Editing a minibinder against a phage tail assembly chaperone

The target was a phage tail assembly chaperone from Methylobrevis pamukkalensis, possibly a single domain of it: MASAILMKAAAEFDGRRQGYIDVPEWGEPDKPLRIWFRAPSMREHRELVKKQIDKDISVNADAVFRFARTGEGADAPRMFTDLDDLKVLMNDVDPAIVLRIGTKIMKMSEVAKEETTGN

The starting design was a helical minibinder of 78 residues: MSPKLRELAARGRELRARVEDFESDDEDELDALEEEQDELFDEIFKQAKAEVDDDALDEAADSYMTIQSEIRRKRRRL

The predicted pose of the binder on its target:
């Protein structure tokens, strides 16, 4: 059992890791859709990487579904909650866009330095 | 996790096993399994959403995608 100090530190770190990506293809002509997301924990990142290696499934759709949020903040609600959302992400949108979003999400858990909010 | 959601998740695991063990050459039987998956997981997602259970939503998505991958693999072999 990890100490209470380390448990609190881990929770604080997870709550502070956030980012966003602008998706022009899904927005209005002069107003790209901004998708916020929480960063995967190290455990979550390892699980997704293992899934990519072990299974023939779209890790990027999984990452987008799991981590996308409606806005900034640790308490922001999930953007996607329905089976139909997952099905559209898997099957009906441009997979290059899903790849771009998923890659950004996964890279956040690999960065040890201060996150940039613009890119 | 509520008892209802736990029961639904157990049905999902049972369905996964049936798909993994599916050896028939009958495409209609595979289509029936896929329809069963969609009906069950629609219920799972709705219940997990109603309970605001983020872990259950993540697990449901993972399970759905895993089952879909296996169904597609079996369909390619027909």
């Amino acid at each position: 059992m990890a100490s209470a100090i380390l448990m609190k530190a881990a929770a604080e770190f997870d709550g502070r890791r956030q980012g966003y990506i602008d998706v022009p293809e899904w927005g209005e002509p002069d107003k790209p859709l901004r998708i916020w997301f929480r960063a995967p924990s190290m455990r979550e990142h390892r699980e997704l990487v293992k899934k990519q290696i072990d299974k023939d499934i779209s890790v990027n759709a999984d990452a987008v579904f799991r981590f996308a949020r409606t806005g900034e903040g640790a308490d922001a609600p999930r953007m996607f909650t329905d089976l139909d959302d997952l099905k559209v992400l898997m099957n009906d949108v441009d997979p290059a866009i899903v790849l771009r979003i998923g890659t950004k999400i996964m890279k956040m858990s690999e960065v040890a330095k201060e996150e940039t909010t613009g890119n | 996790m509520s008892p209802k959601l736990r029961e639904l998740a157990a049905r999902g695991r049972e369905l996964r096993a049936r798909v993994e063990d599916f050896e028939s050459d009958d495409e209609d039987e595979l289509d029936a399994l896929e329809e069963e998956q969609d009906e069950l997981f629609d219920e799972i997602f709705k219940q997990a959403k109603a309970e605001v259970d983020d872990d259950a939503l993540d697990e449901a998505a993972d399970s759905y995608m895993t089952i879909q991958s296996e169904i597609r693999r079996k369909r390619r072999r027909l």

The binder's second and third helices faced a mostly helical site, where the target's nonpolar F65, L83, L86 and M90 lay among charged residues such as K51, D62, R78, D82 and K87. Every structure, and every verdict on whether binding rose, fell or held, came from computation rather than measurement. Each mutant was made from the best design so far, called the parent sequence, and compared with it.

1. R76→K changed a third-helix residue that had no lasting contact with the target. According to the model, the edit likely had no effect on binding. The lysine kept the positive charge and stayed equally uninvolved, and the parent sequence was retained.

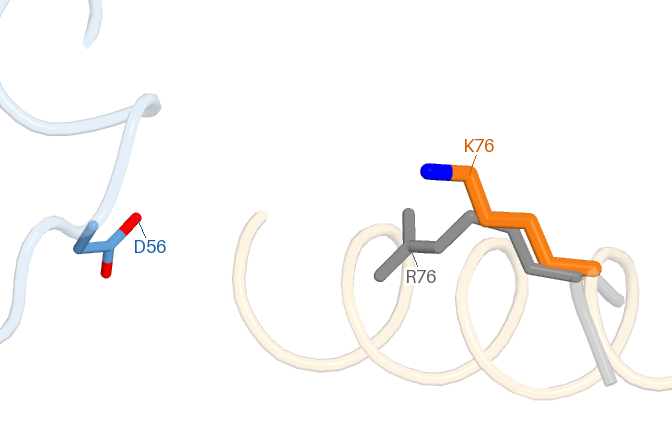
R76→K near target D56, with the old side chain in gray, the new one in orange and target residues in blue. Here and below, any dashes link polar atoms that lie close in one sampled model; the text counts only contacts that most of the models share.

2. D38→G removed a second-helix side chain that formed a salt bridge with target K87. The mutant was predicted to be a hit comparable to the parent sequence, which stayed. Glycine only grazed target L83, and binder R72 lost its hydrogen bond to target N91. Neither polar link seemed essential, perhaps because water competes well for exposed partners.

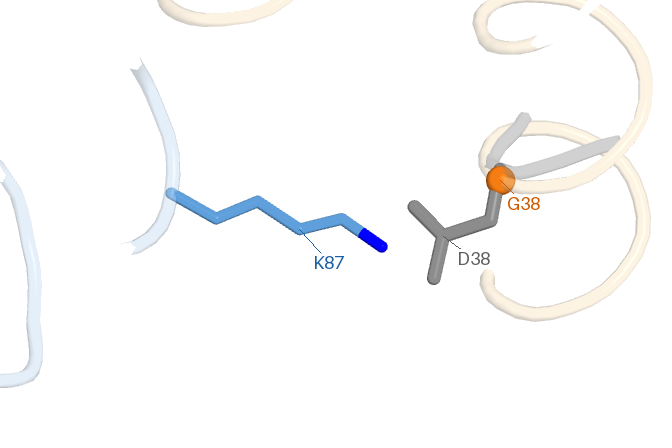
D38→G beside target K87.

3. F45→W, K49→R, L57→V and Y64→D came together. Binder F45 had rested against target F65, D82 and L83, K49 against T81 and D82, L57 against R78 and T81, and Y64 against L83, L86, K87 and M90. With these edits, predicted binding got far worse. The mutant could not be placed reliably and was dropped. Putting a charge on a largely nonpolar patch made Y64→D a suspect, but no edit was isolated.

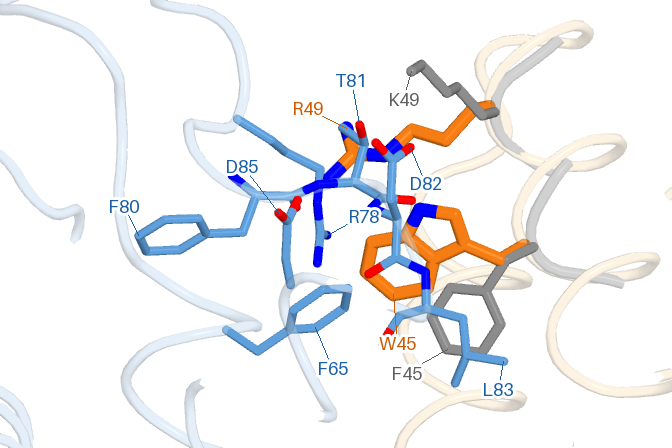
F45→W and K49→R, overlaid on the parent's pose near target F65, T81, D82 and L83.

4. S69→N lengthened a third-helix residue that just brushed target D56. From what the model said, this likely left binding unchanged. Asparagine reached far enough to hydrogen-bond with D56, but the new bond may only have replaced one to water. The edit was not kept.

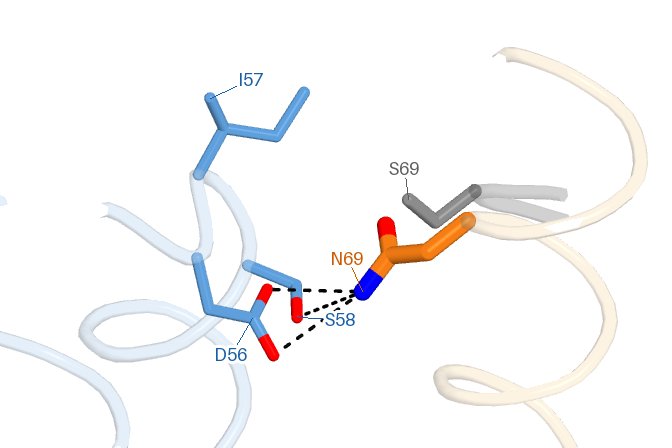
S69→N with target D56, I57 and S58.

5. M65→T altered a third-helix residue lying against target S58, A61, D62, L86 and M90. The mutant was a stronger predicted hit and became the parent sequence. Threonine kept those neighbors except A61 and added a hydrogen bond to target K51, while binder D54 gained a salt bridge with target R78. A compact side chain with both a methyl and a hydroxyl probably suited this border between nonpolar and polar surface.

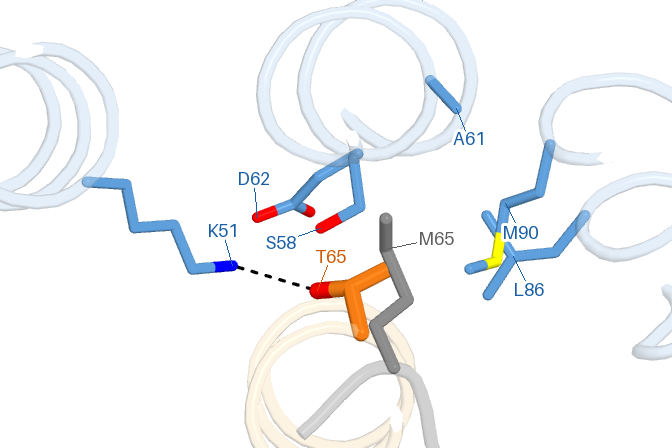
M65→T among target K51, S58, A61, D62, L86 and M90.

6. K4→R fell in the first helix, where the lysine did not engage the target. Here, modelled binding stayed where it was. Arginine also remained clear of the interface, and the edit was set aside.

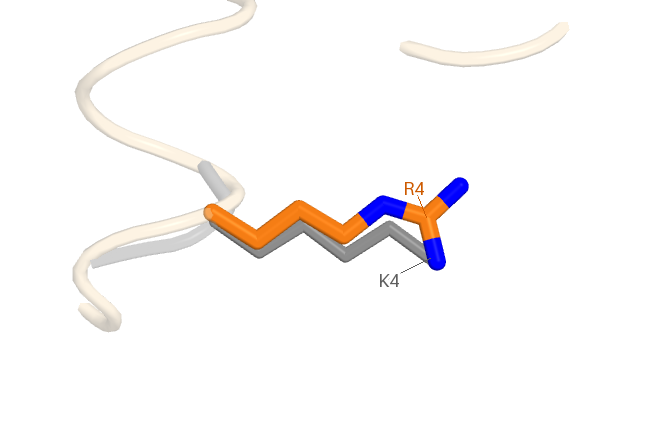
K4→R, with no target residue near enough to draw.

7. D38→E, D62→Y, Y64→E and Q68→E were combined. Binder D38 had paired with target K87, while Y64 and Q68 both lay on target M90. Binder D62 had bridged to target K51 and touched R66, close to the target's acidic E47 and D62. The model indicated that the set likely diminished binding greatly, and it was discarded. No dependable pose emerged. Acids beside the nonpolar patch were a plausible cause, though the other edits may have contributed.

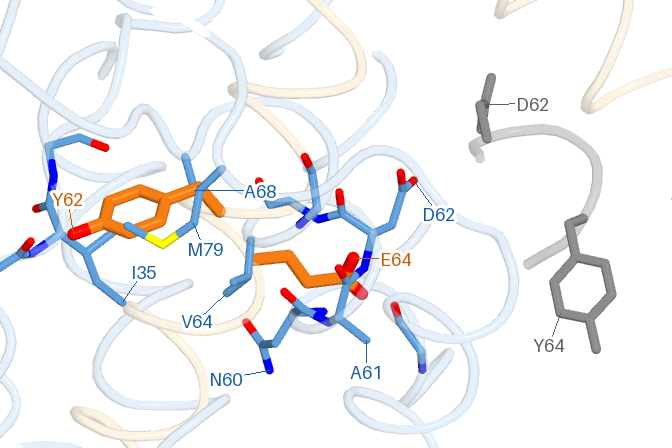
Y64→E and D62→Y, overlaid on the parent's pose, with target residues including W36, D62, V64 and F65.

8. D38→K, F45→N, K49→Y and D54→S replaced the binder's salt-bridge partners for target K87, D82 and R78, along with the ring that lay on target F65 and L83. This was a far weaker predicted hit than the parent sequence, which remained. Binder K38 found no partner, Y49 only skimmed target T81, and S54 held R78 through a backbone hydrogen bond. Binder N45 hydrogen-bonded to target D82 and the L83 backbone but no longer reached F65. Together, the new bonds apparently could not repay the lost aromatic contact and charge pairs.

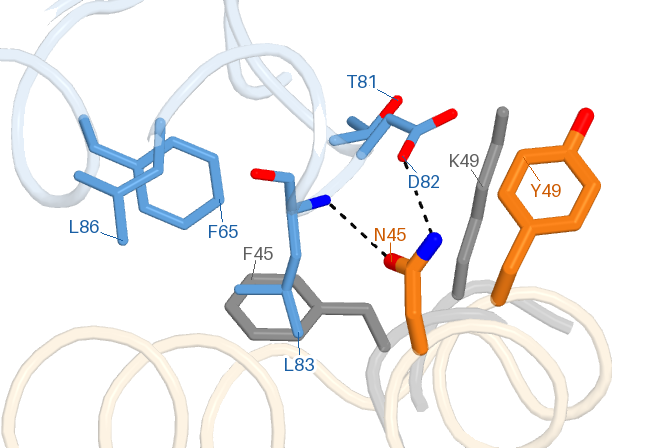
F45→N and K49→Y with target F65, T81, D82, L83 and L86.

9. D42→N neutralized a second-helix residue in light contact with target L83. As for the outcome, computed binding held steady. Asparagine made the same glancing contact, suggesting that charge mattered little here. The parent sequence stood.

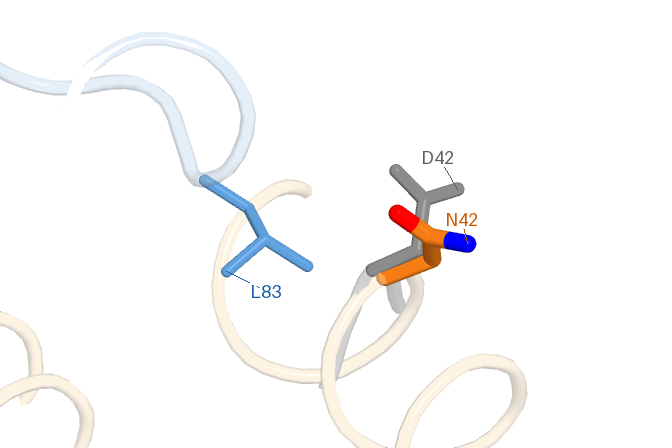
D42→N next to target L83.

10. K49→N, L57→A, D62→W and Y64→I changed the binder residues facing target D82, R78, K51 and the L83–M90 stretch, respectively. By the model's account, they likely weakened binding severely, and none was kept. The pose shifted. Binder N49 lost its salt bridge, A57 still met target R78, and W62 lay against target E47 and R66 instead of pairing with K51. Binder I64 reached only target L83, hinting that a nonpolar side chain needed breadth too, though the cost could not be divided among the edits.

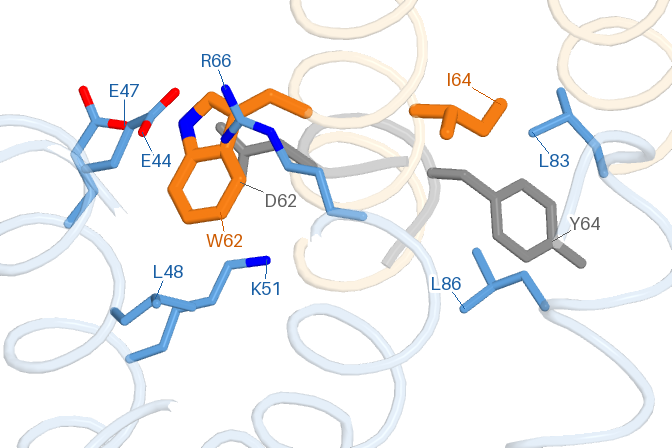
D62→W and Y64→I with target E47, K51, R66, L83 and L86.

11. F41→M, L57→G, S69→D and R72→M were made at once. Binder F41 had brushed target L83, L57 had leaned on R78, S69 had hydrogen-bonded to D56 and S58, and R72 to N91. The result was a weaker predicted hit than the parent sequence and was rejected. It adopted a different pose, with binder M41 and G57 out of contact, D69 bridging to target R38 and R69, and M72 against R38. Because the whole binder had moved, these contacts said little about any single edit.

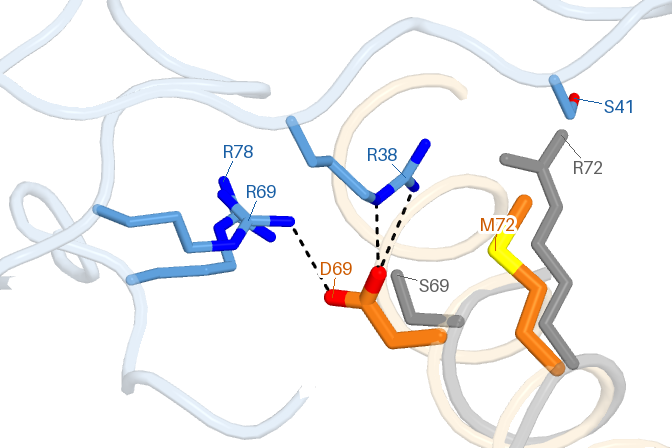
S69→D and R72→M near target R38, S41, R69 and R78, with the old binder overlaid on the new pose.

12. Y64→E, this time alone, replaced the ring spanning target L83, L86, K87 and M90. With this edit, expected binding got much worse, and the tyrosine stayed. The model could not settle on a pose. Glutamate offers little nonpolar surface and is costly to bury, which probably explained the loss. It also fitted the poor showing of the earlier mutants that lacked Y64.

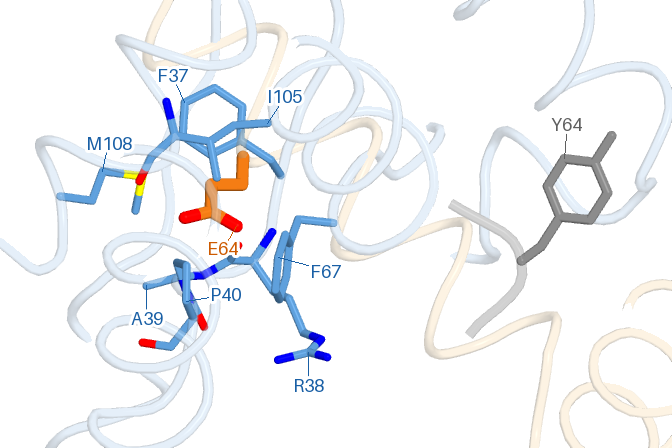
Y64→E, overlaid on the parent's pose, with target residues including F37, R38, F67 and M108.

13. T65→K changed the residue that hydrogen-bonded to target K51 and nestled against S58, D62, L86 and M90. The model suggested that this likely reduced binding sharply, so threonine remained. The lysine formed a salt bridge with target D62, but left L86 and brought its charge close to target K51. Repulsion and partial burial of that charge probably outweighed the bridge, a cost that neutral methionine and threonine had avoided.

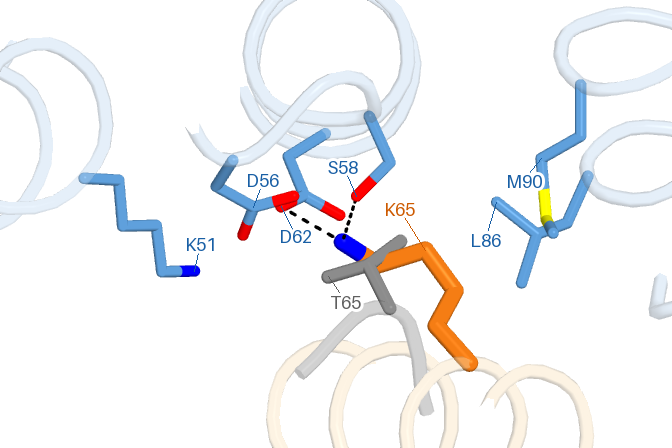
T65→K among target K51, D56, S58, D62, L86 and M90.

14. K49→I replaced a second-helix lysine that lay along target T81 and D82 and formed a salt bridge with the latter. The mutant was computed to be on a par with the parent sequence and was not adopted. Isoleucine touched the same residues without the bridge, so covering this loop may have been enough.

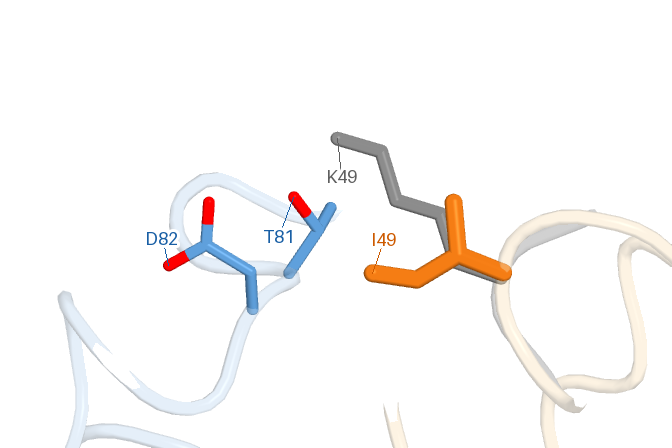
K49→I against target T81 and D82.

15. D31→N, Q37→L, D62→S and Q68→M came as a set. Binder D31 and Q37 lay outside the interface, Q68 rested on target M90, and binder D62 paired with target K51 while sitting near the target's E47 and D62. With this set, predicted binding got better, and the mutant became the parent sequence. Binder N31 and L37 stayed away from the target. S62 gave up the salt bridge and the like-charge neighbors but kept a backbone hydrogen bond to target K51, and M68 lay on target M90. Reduced repulsion, a more nonpolar contact, or both could have explained the gain.

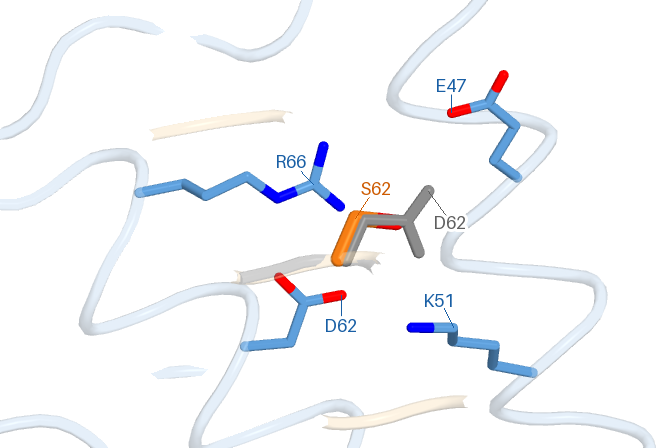
D62→S with target E47, K51, D62 and R66.

16. D38→N, D58→E, Y64→I and R72→K were applied together. Binder D38 had paired with target K87, D58 with R38 and R78, and R72 with N91, while Y64 covered the nonpolar patch. From what the model said, the combination likely diminished binding greatly, and it was dropped. Binder N38 hydrogen-bonded to target K87 and E58 added a bridge to target R69, but K72 only grazed target M90 and N91, and I64 again met L83 alone. The uncovered patch was a likely contributor, though it was not isolated.

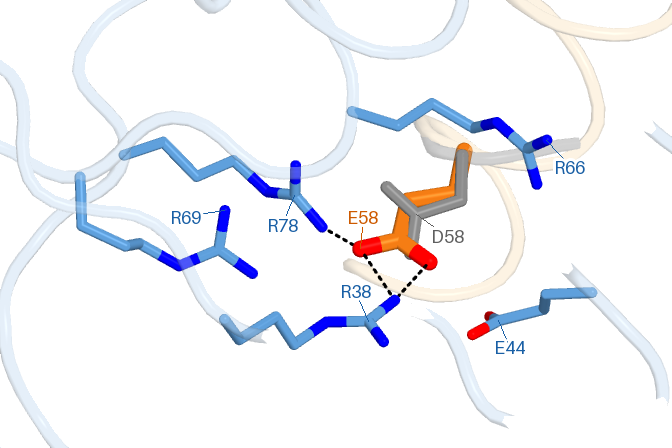
D58→E among target R38, E44, R66, R69 and R78.

The best design overall was mutant 15, carrying D31→N, Q37→L, D62→S, M65→T and Q68→M. It had a confidently modelled interface and was predicted to bind far better than the start.

Its sequence was: MSPKLRELAARGRELRARVEDFESDDEDELNALEEELDELFDEIFKQAKAEVDDDALDEAASSYTTIMSEIRRKRRRL

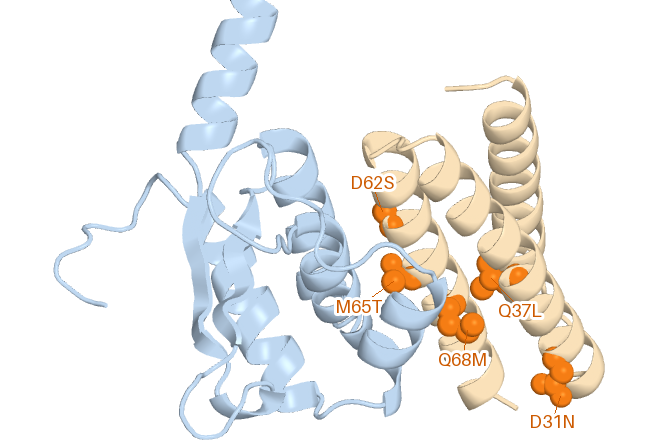
The final complex, with the target in pale blue, the binder in pale orange and side chains that differ from the start as orange spheres.

For this target, the predictions favored a broad aromatic side chain at binder position 64, covering target L83, L86, K87 and M90, and a small, neutral hydroxyl-bearing one at 65, within reach of target K51. The best design also had an aromatic F45 on target F65 and L83, and acidic D54 and D58 facing target R78, although none of these was changed alone. Neutral S62 and nonpolar M68 were favored as part of a group. Binder positions 38, 42, 49 and 69 tolerated the single edits tried, as did the noncontacting 4 and 76. The predictions argued most clearly against an acid at 64 or a lysine at 65, and against trading nonpolar coverage for extra salt bridges.